Side-chain swaps in a minibinder designed against an Arcicella dehydratase

The target is the 3-hydroxymyristoyl/3-hydroxydecanoyl-(acyl carrier protein) dehydratase from Arcicella.

Target sequence: MNILEIDLLVNVDNVANFLPQQAPFIMVDSLLETTENTAISQFLVKSDNVLVNDGILQESGLIENIAQTIALKAGYESVLRNEKPQVGFIVQIKDLSILDFPKIGDVITTKIEILMNLQQMLVIKGESFCDEKVLAICEMRVFLDNPTKA

Starting binder sequence: NRRNWSLQILLRMAQVRGSYVSRRGGEEAARELGRPADEFVAAVERADDDDEEEAEEAYIRYMRLIYKYQQ

Co-folded model of the target and the binder:
């Protein structure tokens, strides 16, 4: 997927403002597109990433990237409403399939789709790619916490 | 056993973040994170396929503290 740089909704320079996570545990760089129930993100695998080992992003990095794409969508929408990013917790991972691991220098494109919205519980399908090759597919259940904004 | 598959992944992810935050957060963070981390490990050990609620609650409690002290 080729993404025009001028169409980024969130970029690497401001992504942290939309997430509850902080460096060095941010596993998403940009939000390219969002609709009511979908989002697309990108993420460059850097050599100093805390979840890189032996030149590849580990299983947990792929899972965080999918989860943080969900968080980034929700955070972007919250900022549009002048609210702080919402905290979500992965409470279940189902049907996880990891077909390949990305290497240092790879750019991961991740697509998520909200399959069900049960108020404070989201059921989401996530799929990550590099150069048209599928890396990971899973379904996640995410609990949306409502902590005090202060 | 596949029984704790999802919980084992969540445990490993939380341990990486928790260790980092505990080391950088000073004495208060190290003190506040230790018991919740141990309680999460213990809850994962007690969980089975039909009853993961204790482990999910322990996970959320631990993650809330990780978010509190990550700054």
């Amino acid at each position: 997927m080729n993404i025009l740089e001028i169409d980024l909704l969130v970029n690497v320079d401001n992504v942290a403002n939309f997430l509850p996570q902080q460096a060095p545990f941010i596993m998403v760089d940009s939000l390219l597109e969002t609709t009511e129930n979908t989002a697309i993100s990108q993420f460059l695998v850097k050599s100093d990433n805390v979840l890189v080992n032996d030149g590849i992003l580990q299983e947990s990095g792929l899972i965080e990237n999918i989860a943080q794409t969900i968080a980034l969508k929700a955070g972007y929408e919250s900022v549009l409403r002048n609210e702080k990013p919402q905290v979500g917790f992965i409470v279940q991972i189902k049907d996880l399939s990891i077909l390949d691991f990305p290497k240092i220098g790879d750019v991961i494109t991740t697509k998520i789709e909200i399959l069900m919205n049960l108020q404070q519980m989201l059921v989401i399908k996530g799929e990550s790619f590099c150069d048209e090759k599928v890396l990971a597919i899973c379904e996640m259940r995410v609990f949306l916490d409502n902590p005090t904004k202060a | 056993n596949r029984r704790n598959w999802s919980l084992q992944i969540l445990l490993r992810m939380a341990q990486v973040r928790g260790s980092y935050v505990s080391r950088r957060g000073g004495e208060e963070a190290a003190r506040e994170l230790g018991r919740p981390a141990d309680e999460f490990v213990a809850a994962v050990e007690r969980a089975d396929d039909d009853d993961e609620e204790e482990a999910e609650e322990a996970y959320i409690r631990y993650m809330r503290l990780i978010y509190k002290y990550q700054q």

All structures here are modelled, and every effect on binding is a computed judgement of the predicted interface, not a measurement.

The first variant, Gln70→Leu in the binder's third helix, is predicted to be damaging. The glutamine hydrogen-bonds to the backbone of target Pro20 and rests against target Gln22. Leucine reaches target Phe25 and makes a backbone hydrogen bond with Gln22, but its side chain cannot replace the bond to Pro20. Although binder Arg17 gains a salt bridge to target Glu64, binder Ser6 loses its hydrogen bond to target Ile93 and binder Tyr67 leaves Pro20. The exchange suggests that this target loop prefers a polar partner.

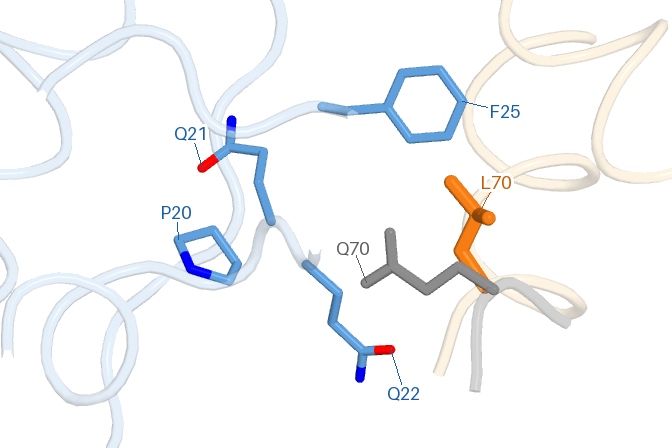
Gln70→Leu beside target Pro20, Gln21, Gln22 and Phe25, with the old side chain in gray, the new one in orange and target residues in blue. Dashes in these pictures mark polar contacts in a single prediction; the discussion ignores those that don't recur across predictions.

Met13→Lys, in the binder's first helix, is predicted to be damaging. Methionine lies against Ser60, Ile63 and Glu64 of a target helix, whereas the lysine variant cannot be placed reliably on the target. Despite the nearby glutamate, the site probably disfavors a charge that would be partly buried.

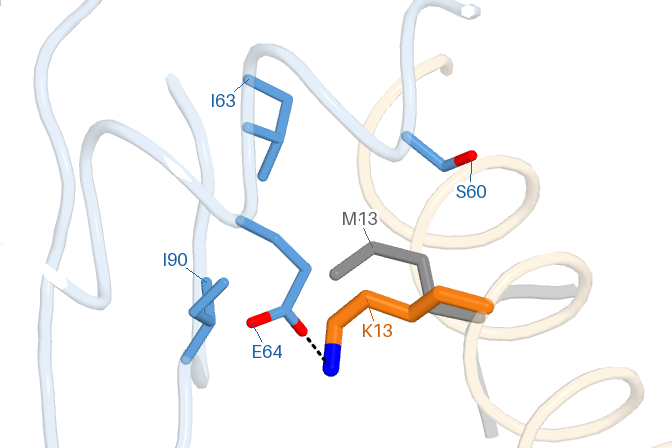
Met13→Lys with target Ser60, Ile63, Glu64 and Ile90.

The prediction for Arg64→His in the third helix is that it is damaging. Binder Arg64 lies along target Phe89 and forms a salt bridge with target Asp145. With histidine, the model finds no dependable binding arrangement. This shorter, mostly neutral side chain is presumably unable to serve both the ring and the carboxylate.

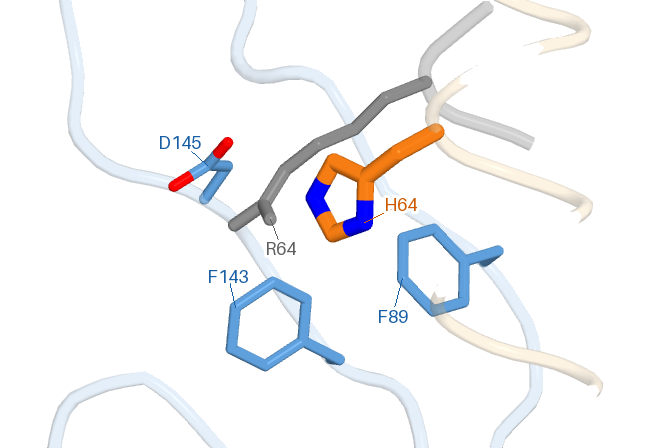
Arg64→His with target Phe89, Phe143 and Asp145.

In the first helix, Leu10→Ser is predicted to be damaging. Leucine meets Ile90 and Ile93 on a target strand, and the serine variant has no trustworthy docked position. A small hydroxyl side chain would likely leave these greasy residues poorly covered.

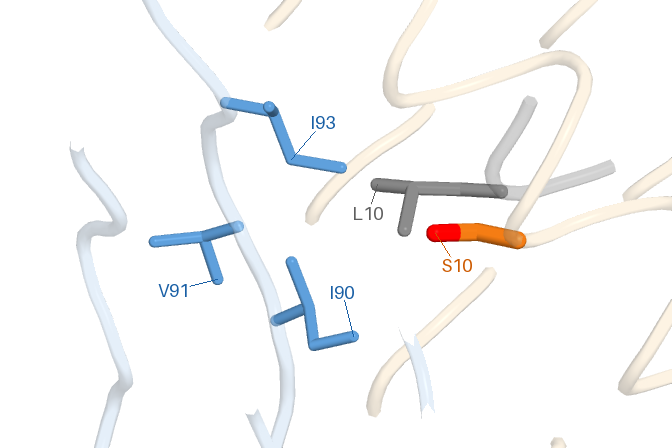
Leu10→Ser with target Ile90, Val91 and Ile93.

Gln71→Arg, at the binder's C-terminus, is predicted to be tolerated, with no real change. Glutamine leans on target Gln22, while arginine only grazes it, so this terminal contact seems to count for little. The starting design remains the running best.

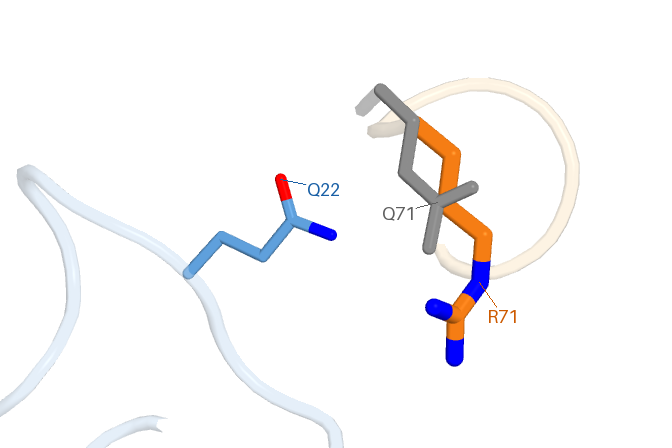
Gln71→Arg with target Gln22.

The swap Met13→Leu is predicted to be tolerated, leaving the design about level with the running best. Leucine keeps the contacts with target Ser60 and Glu64, though it misses Ile63, and binder Ser6 loses its hydrogen bond to target Ile93. Together with the lysine result, this suggests that nonpolar character matters more here than exact shape. With no gain, methionine stays.

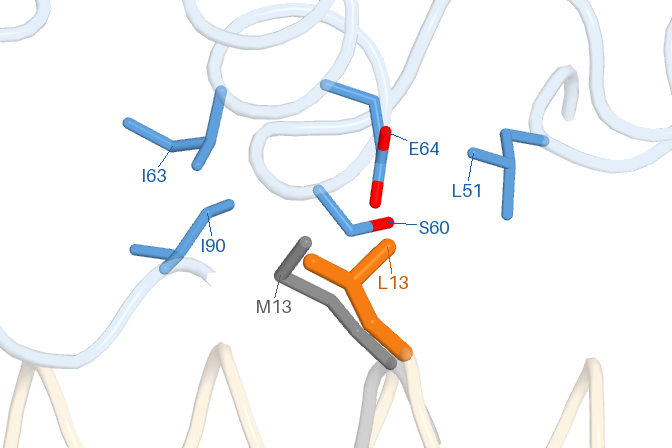
Met13→Leu with target Leu51, Ser60, Ile63, Glu64 and Ile90.

Arg64→Asn is predicted to be damaging. As with histidine, the binder's placement becomes uncertain. Asparagine is short and uncharged, so both results fit a need for arginine's reach across target Phe89 and its charge beside target Asp145.

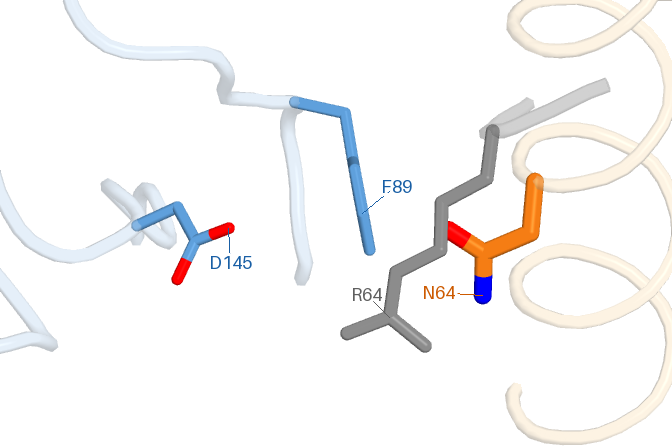
Arg64→Asn with target Phe89 and Asp145.

Glu56→Tyr, in the third helix, is predicted to be advantageous. The glutamate only brushes target Val91. Tyrosine spreads along target Ile90, Val91 and Gln92 and hydrogen-bonds to the backbone of Ile93. An exposed strand offers both a surface to cover and backbone groups to pair with, which plausibly suits a ring tipped with a hydroxyl. In the first helix, binder Trp5 now meets target Ile98 and binder Ile9 meets target Ser60, while binder Met13 loses target Ile63. This variant becomes the running best, and the swaps that follow are made with Tyr56 in place.

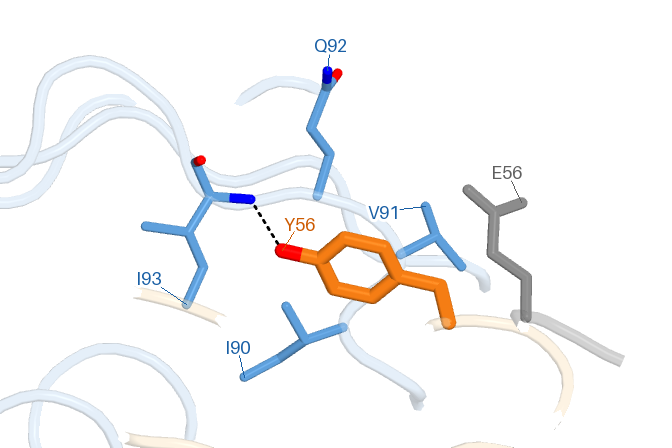
Glu56→Tyr with target Ile90, Val91, Gln92 and Ile93.

Against this new running best, Leu10→Asn is predicted to be damaging. Asparagine hydrogen-bonds to the backbone of target Ile90 but gives up leucine's nonpolar contacts with Ile90 and Ile93. Neighboring contacts rearrange: binder Trp5 moves from target Ile98 to Ile93, and binder Ser6 and Tyr59 pick up target Gln92 and Phe89, respectively, but binder Tyr56 loses Ile90 and Gln92. As with serine, a polar group appears to be a poor substitute for hydrophobic bulk, even when it finds a hydrogen bond.

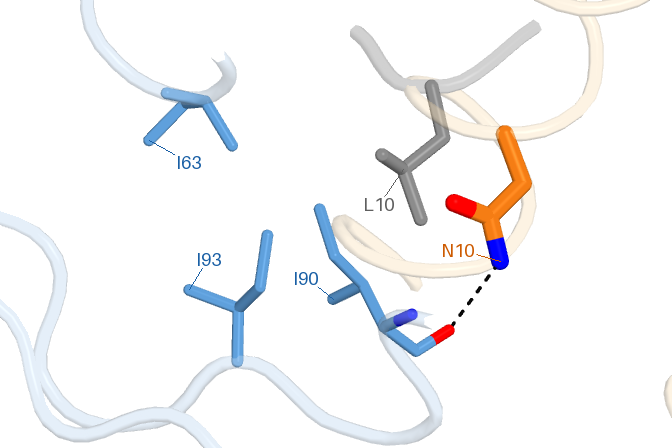
Leu10→Asn with target Ile63, Ile90 and Ile93.

Near the end of the third helix, Tyr67→Leu is predicted to be damaging. Tyrosine touches target Pro20, Val87 and Phe89 and hydrogen-bonds to target Gln21, whereas leucine retains only Phe89. Binder Gln70 also loses its bond to Pro20, and binder Val16 parts from target Phe25. Leucine seems too short to link the target's strand to the loop around Gln21, and it has no polar tip.

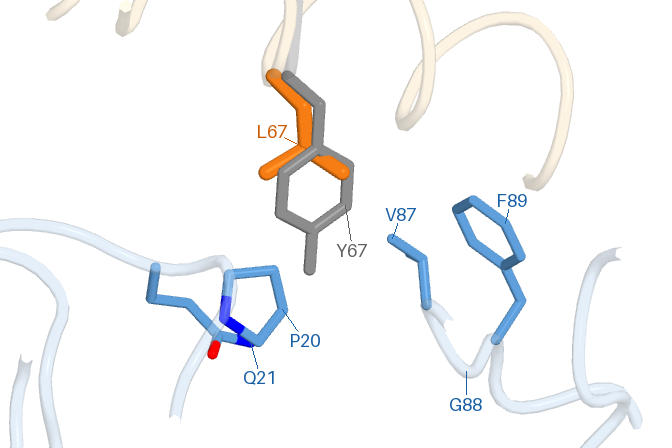
Tyr67→Leu with target Pro20, Gln21, Val87, Gly88 and Phe89.

At the same position, Tyr67→Arg is predicted to be damaging. Arginine keeps target Val87 and Phe89 and hydrogen-bonds to the backbone of target Gly88, but it abandons Pro20 and Gln21. Binder Gln70 lets go of Pro20 and Gln22, and binder Val16 again loses target Phe25. Both replacements weaken the hold on the Pro20–Gln22 loop, which may be tyrosine's particular contribution.

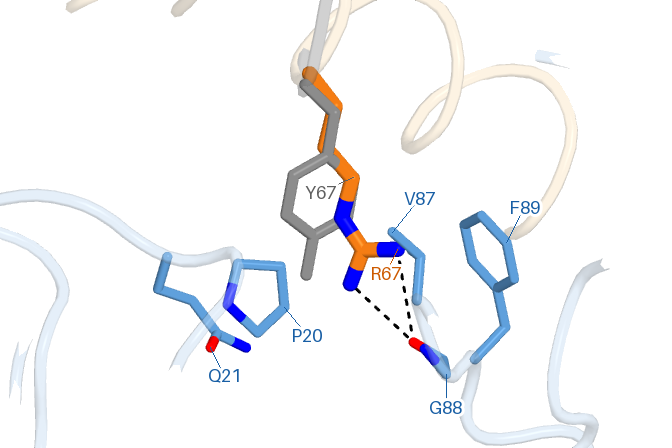
Tyr67→Arg with target Pro20, Gln21, Val87, Gly88 and Phe89.

The Gln70→Ser variant is predicted to be damaging. Serine makes only glancing contact with target Gln22 and forms no bond to the Pro20 backbone, and the contact between binder Val16 and target Phe25 disappears. Considered alongside leucine, it implies that position 70 needs length as well as polarity.

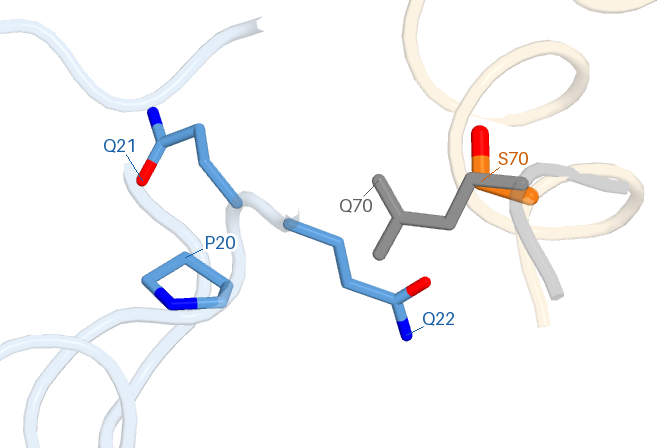
Gln70→Ser with target Pro20, Gln21 and Gln22.

Met63→Phe, in the third helix, is predicted to be severely damaging. Both side chains rest against target Phe89. Binder Val16 loses target Phe25, while binder Tyr59 gains Phe89 and binder Arg17 forms a salt bridge with target Glu64. These changes do not explain so large a penalty, although a rigid ring may fit badly where flexible methionine can adapt.

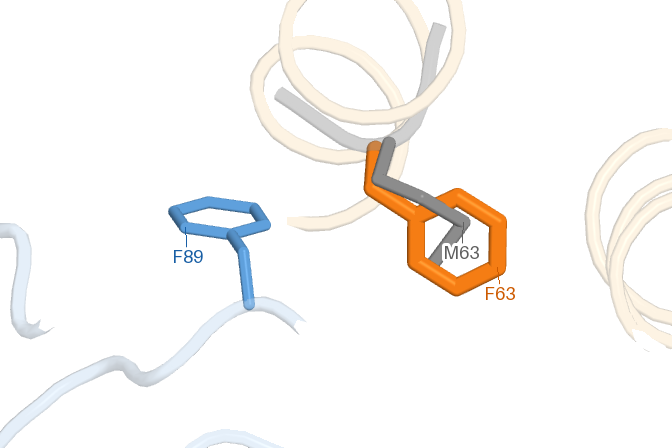
Met63→Phe with target Phe89.

One helical turn earlier, Tyr59→Ile is predicted to be severely damaging. The tyrosine only skims target Ile90, isoleucine makes no persistent contact with the target, and binder Tyr56 loses Ile90. The size of the effect is not evident from the contacts. One possibility is that Tyr59 supports its neighbors or the binder's own fold.

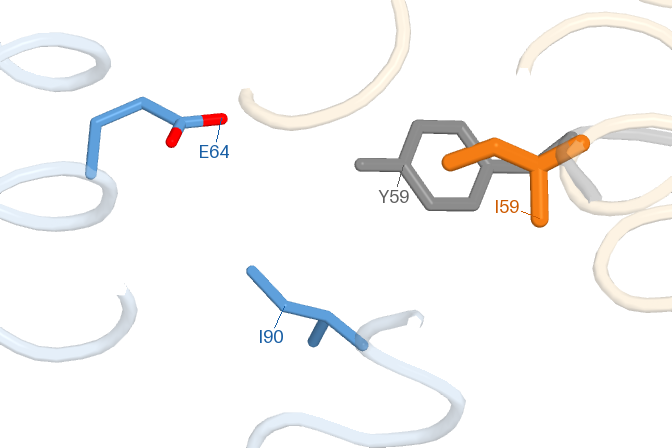
Tyr59→Ile with target Glu64 and Ile90.

For Ser6→Leu in the first helix, the effect is predicted to be damaging. Leucine touches target Ile93, as serine does in the running best, but binder Leu10 loses Ile93 and binder Tyr56 loses target Ile90. The extra bulk probably pushes useful neighbors away from the strand.

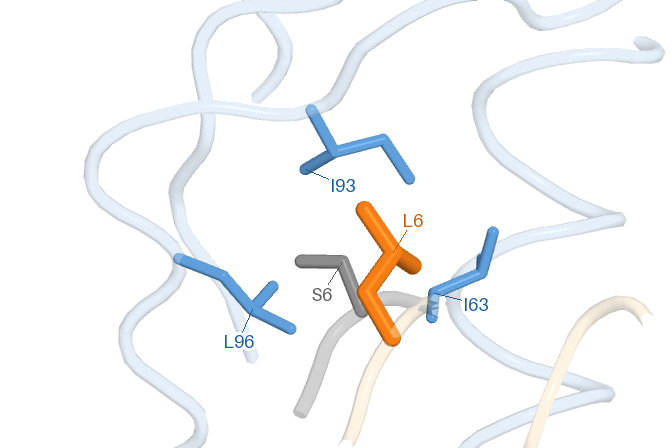
Ser6→Leu with target Ile63, Ile93 and Leu96.

Tyr56→His is predicted to be damaging. Histidine touches target Val91 and hydrogen-bonds to its backbone, but lacks tyrosine's contacts with Ile90 and Gln92 and its bond to Ile93. Like the original glutamate, it engages only Val91, so the benefit of tyrosine likely comes from spanning more of the strand.

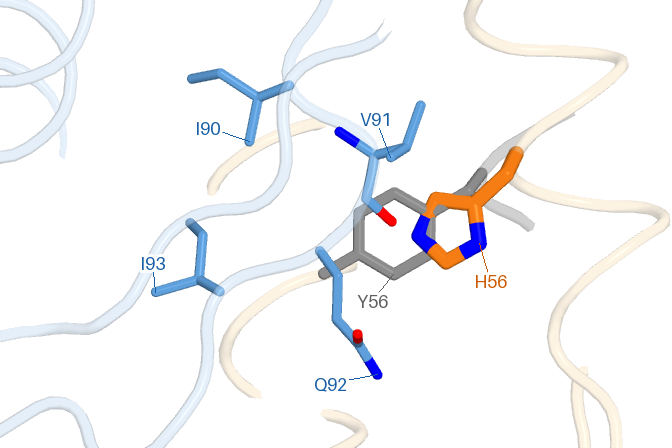
Tyr56→His with target Ile90, Val91, Gln92 and Ile93.

Arg17→Tyr, in the first helix, is predicted to be strongly advantageous. Arginine touches only target Phe25, while tyrosine keeps that contact and adds target Leu51 and Glu64. Binder Val16 shifts from Phe25 to target Val50, binder Val21 takes up Phe25, and binder Gln70 gains target Gln21, although binder Tyr67 loses target Pro20. An aromatic ring appears to fill this largely nonpolar patch better than a charged side chain does. The swap is carried forward.

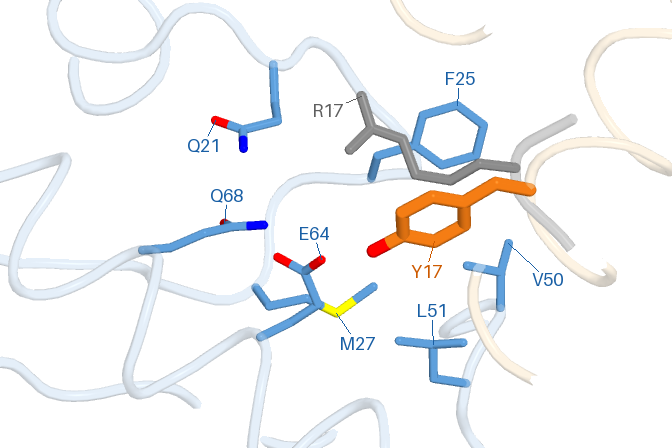
Arg17→Tyr with target Gln21, Phe25, Met27, Val50, Leu51, Glu64 and Gln68.

The best design overall combines Glu56→Tyr and Arg17→Tyr. It is predicted to be far better than the starting design, and its interface is modelled with confidence.

Final binder sequence: NRRNWSLQILLRMAQVYGSYVSRRGGEEAARELGRPADEFVAAVERADDDDEEEAYEAYIRYMRLIYKYQQ

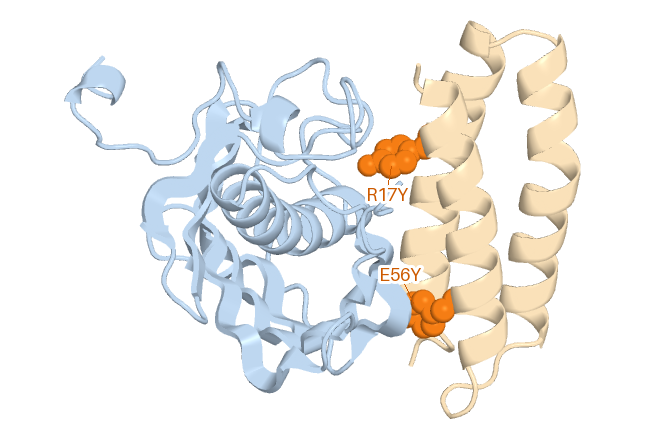
The whole final complex, with the target in pale blue, the binder in pale orange and the side chains that differ from the start as orange spheres.

For this target, the predictions favor a binder that covers nonpolar patches with two helices and reaches nearby polar groups with long side chains. On the first helix, they favor tyrosine at position 17 against target Phe25, Leu51 and Glu64, leucine at 10 against target Ile90 and Ile93, methionine or leucine at 13 against the target helix, and a small residue at 6. On the third helix, they favor tyrosine at 56 along the target's Ile90–Ile93 strand. Target Phe89 is best met by methionine at 63, by arginine at 64, which also pairs with target Asp145, and by tyrosine at 67, which also bonds to target Gln21. Glutamine at 70 holds the same target loop, bonding to the Gln22 backbone in the final model, and tyrosine at 59 is worth keeping despite its slight direct contact. Position 71 appears permissive.

The predictions argue against polar residues at binder position 10, lysine at 13, added bulk at 6 or 63, short side chains at 64 or 70, and the tested replacements for tyrosine at 56, 59 and 67. A new hydrogen bond is not expected to help when it costs broader contact with the target.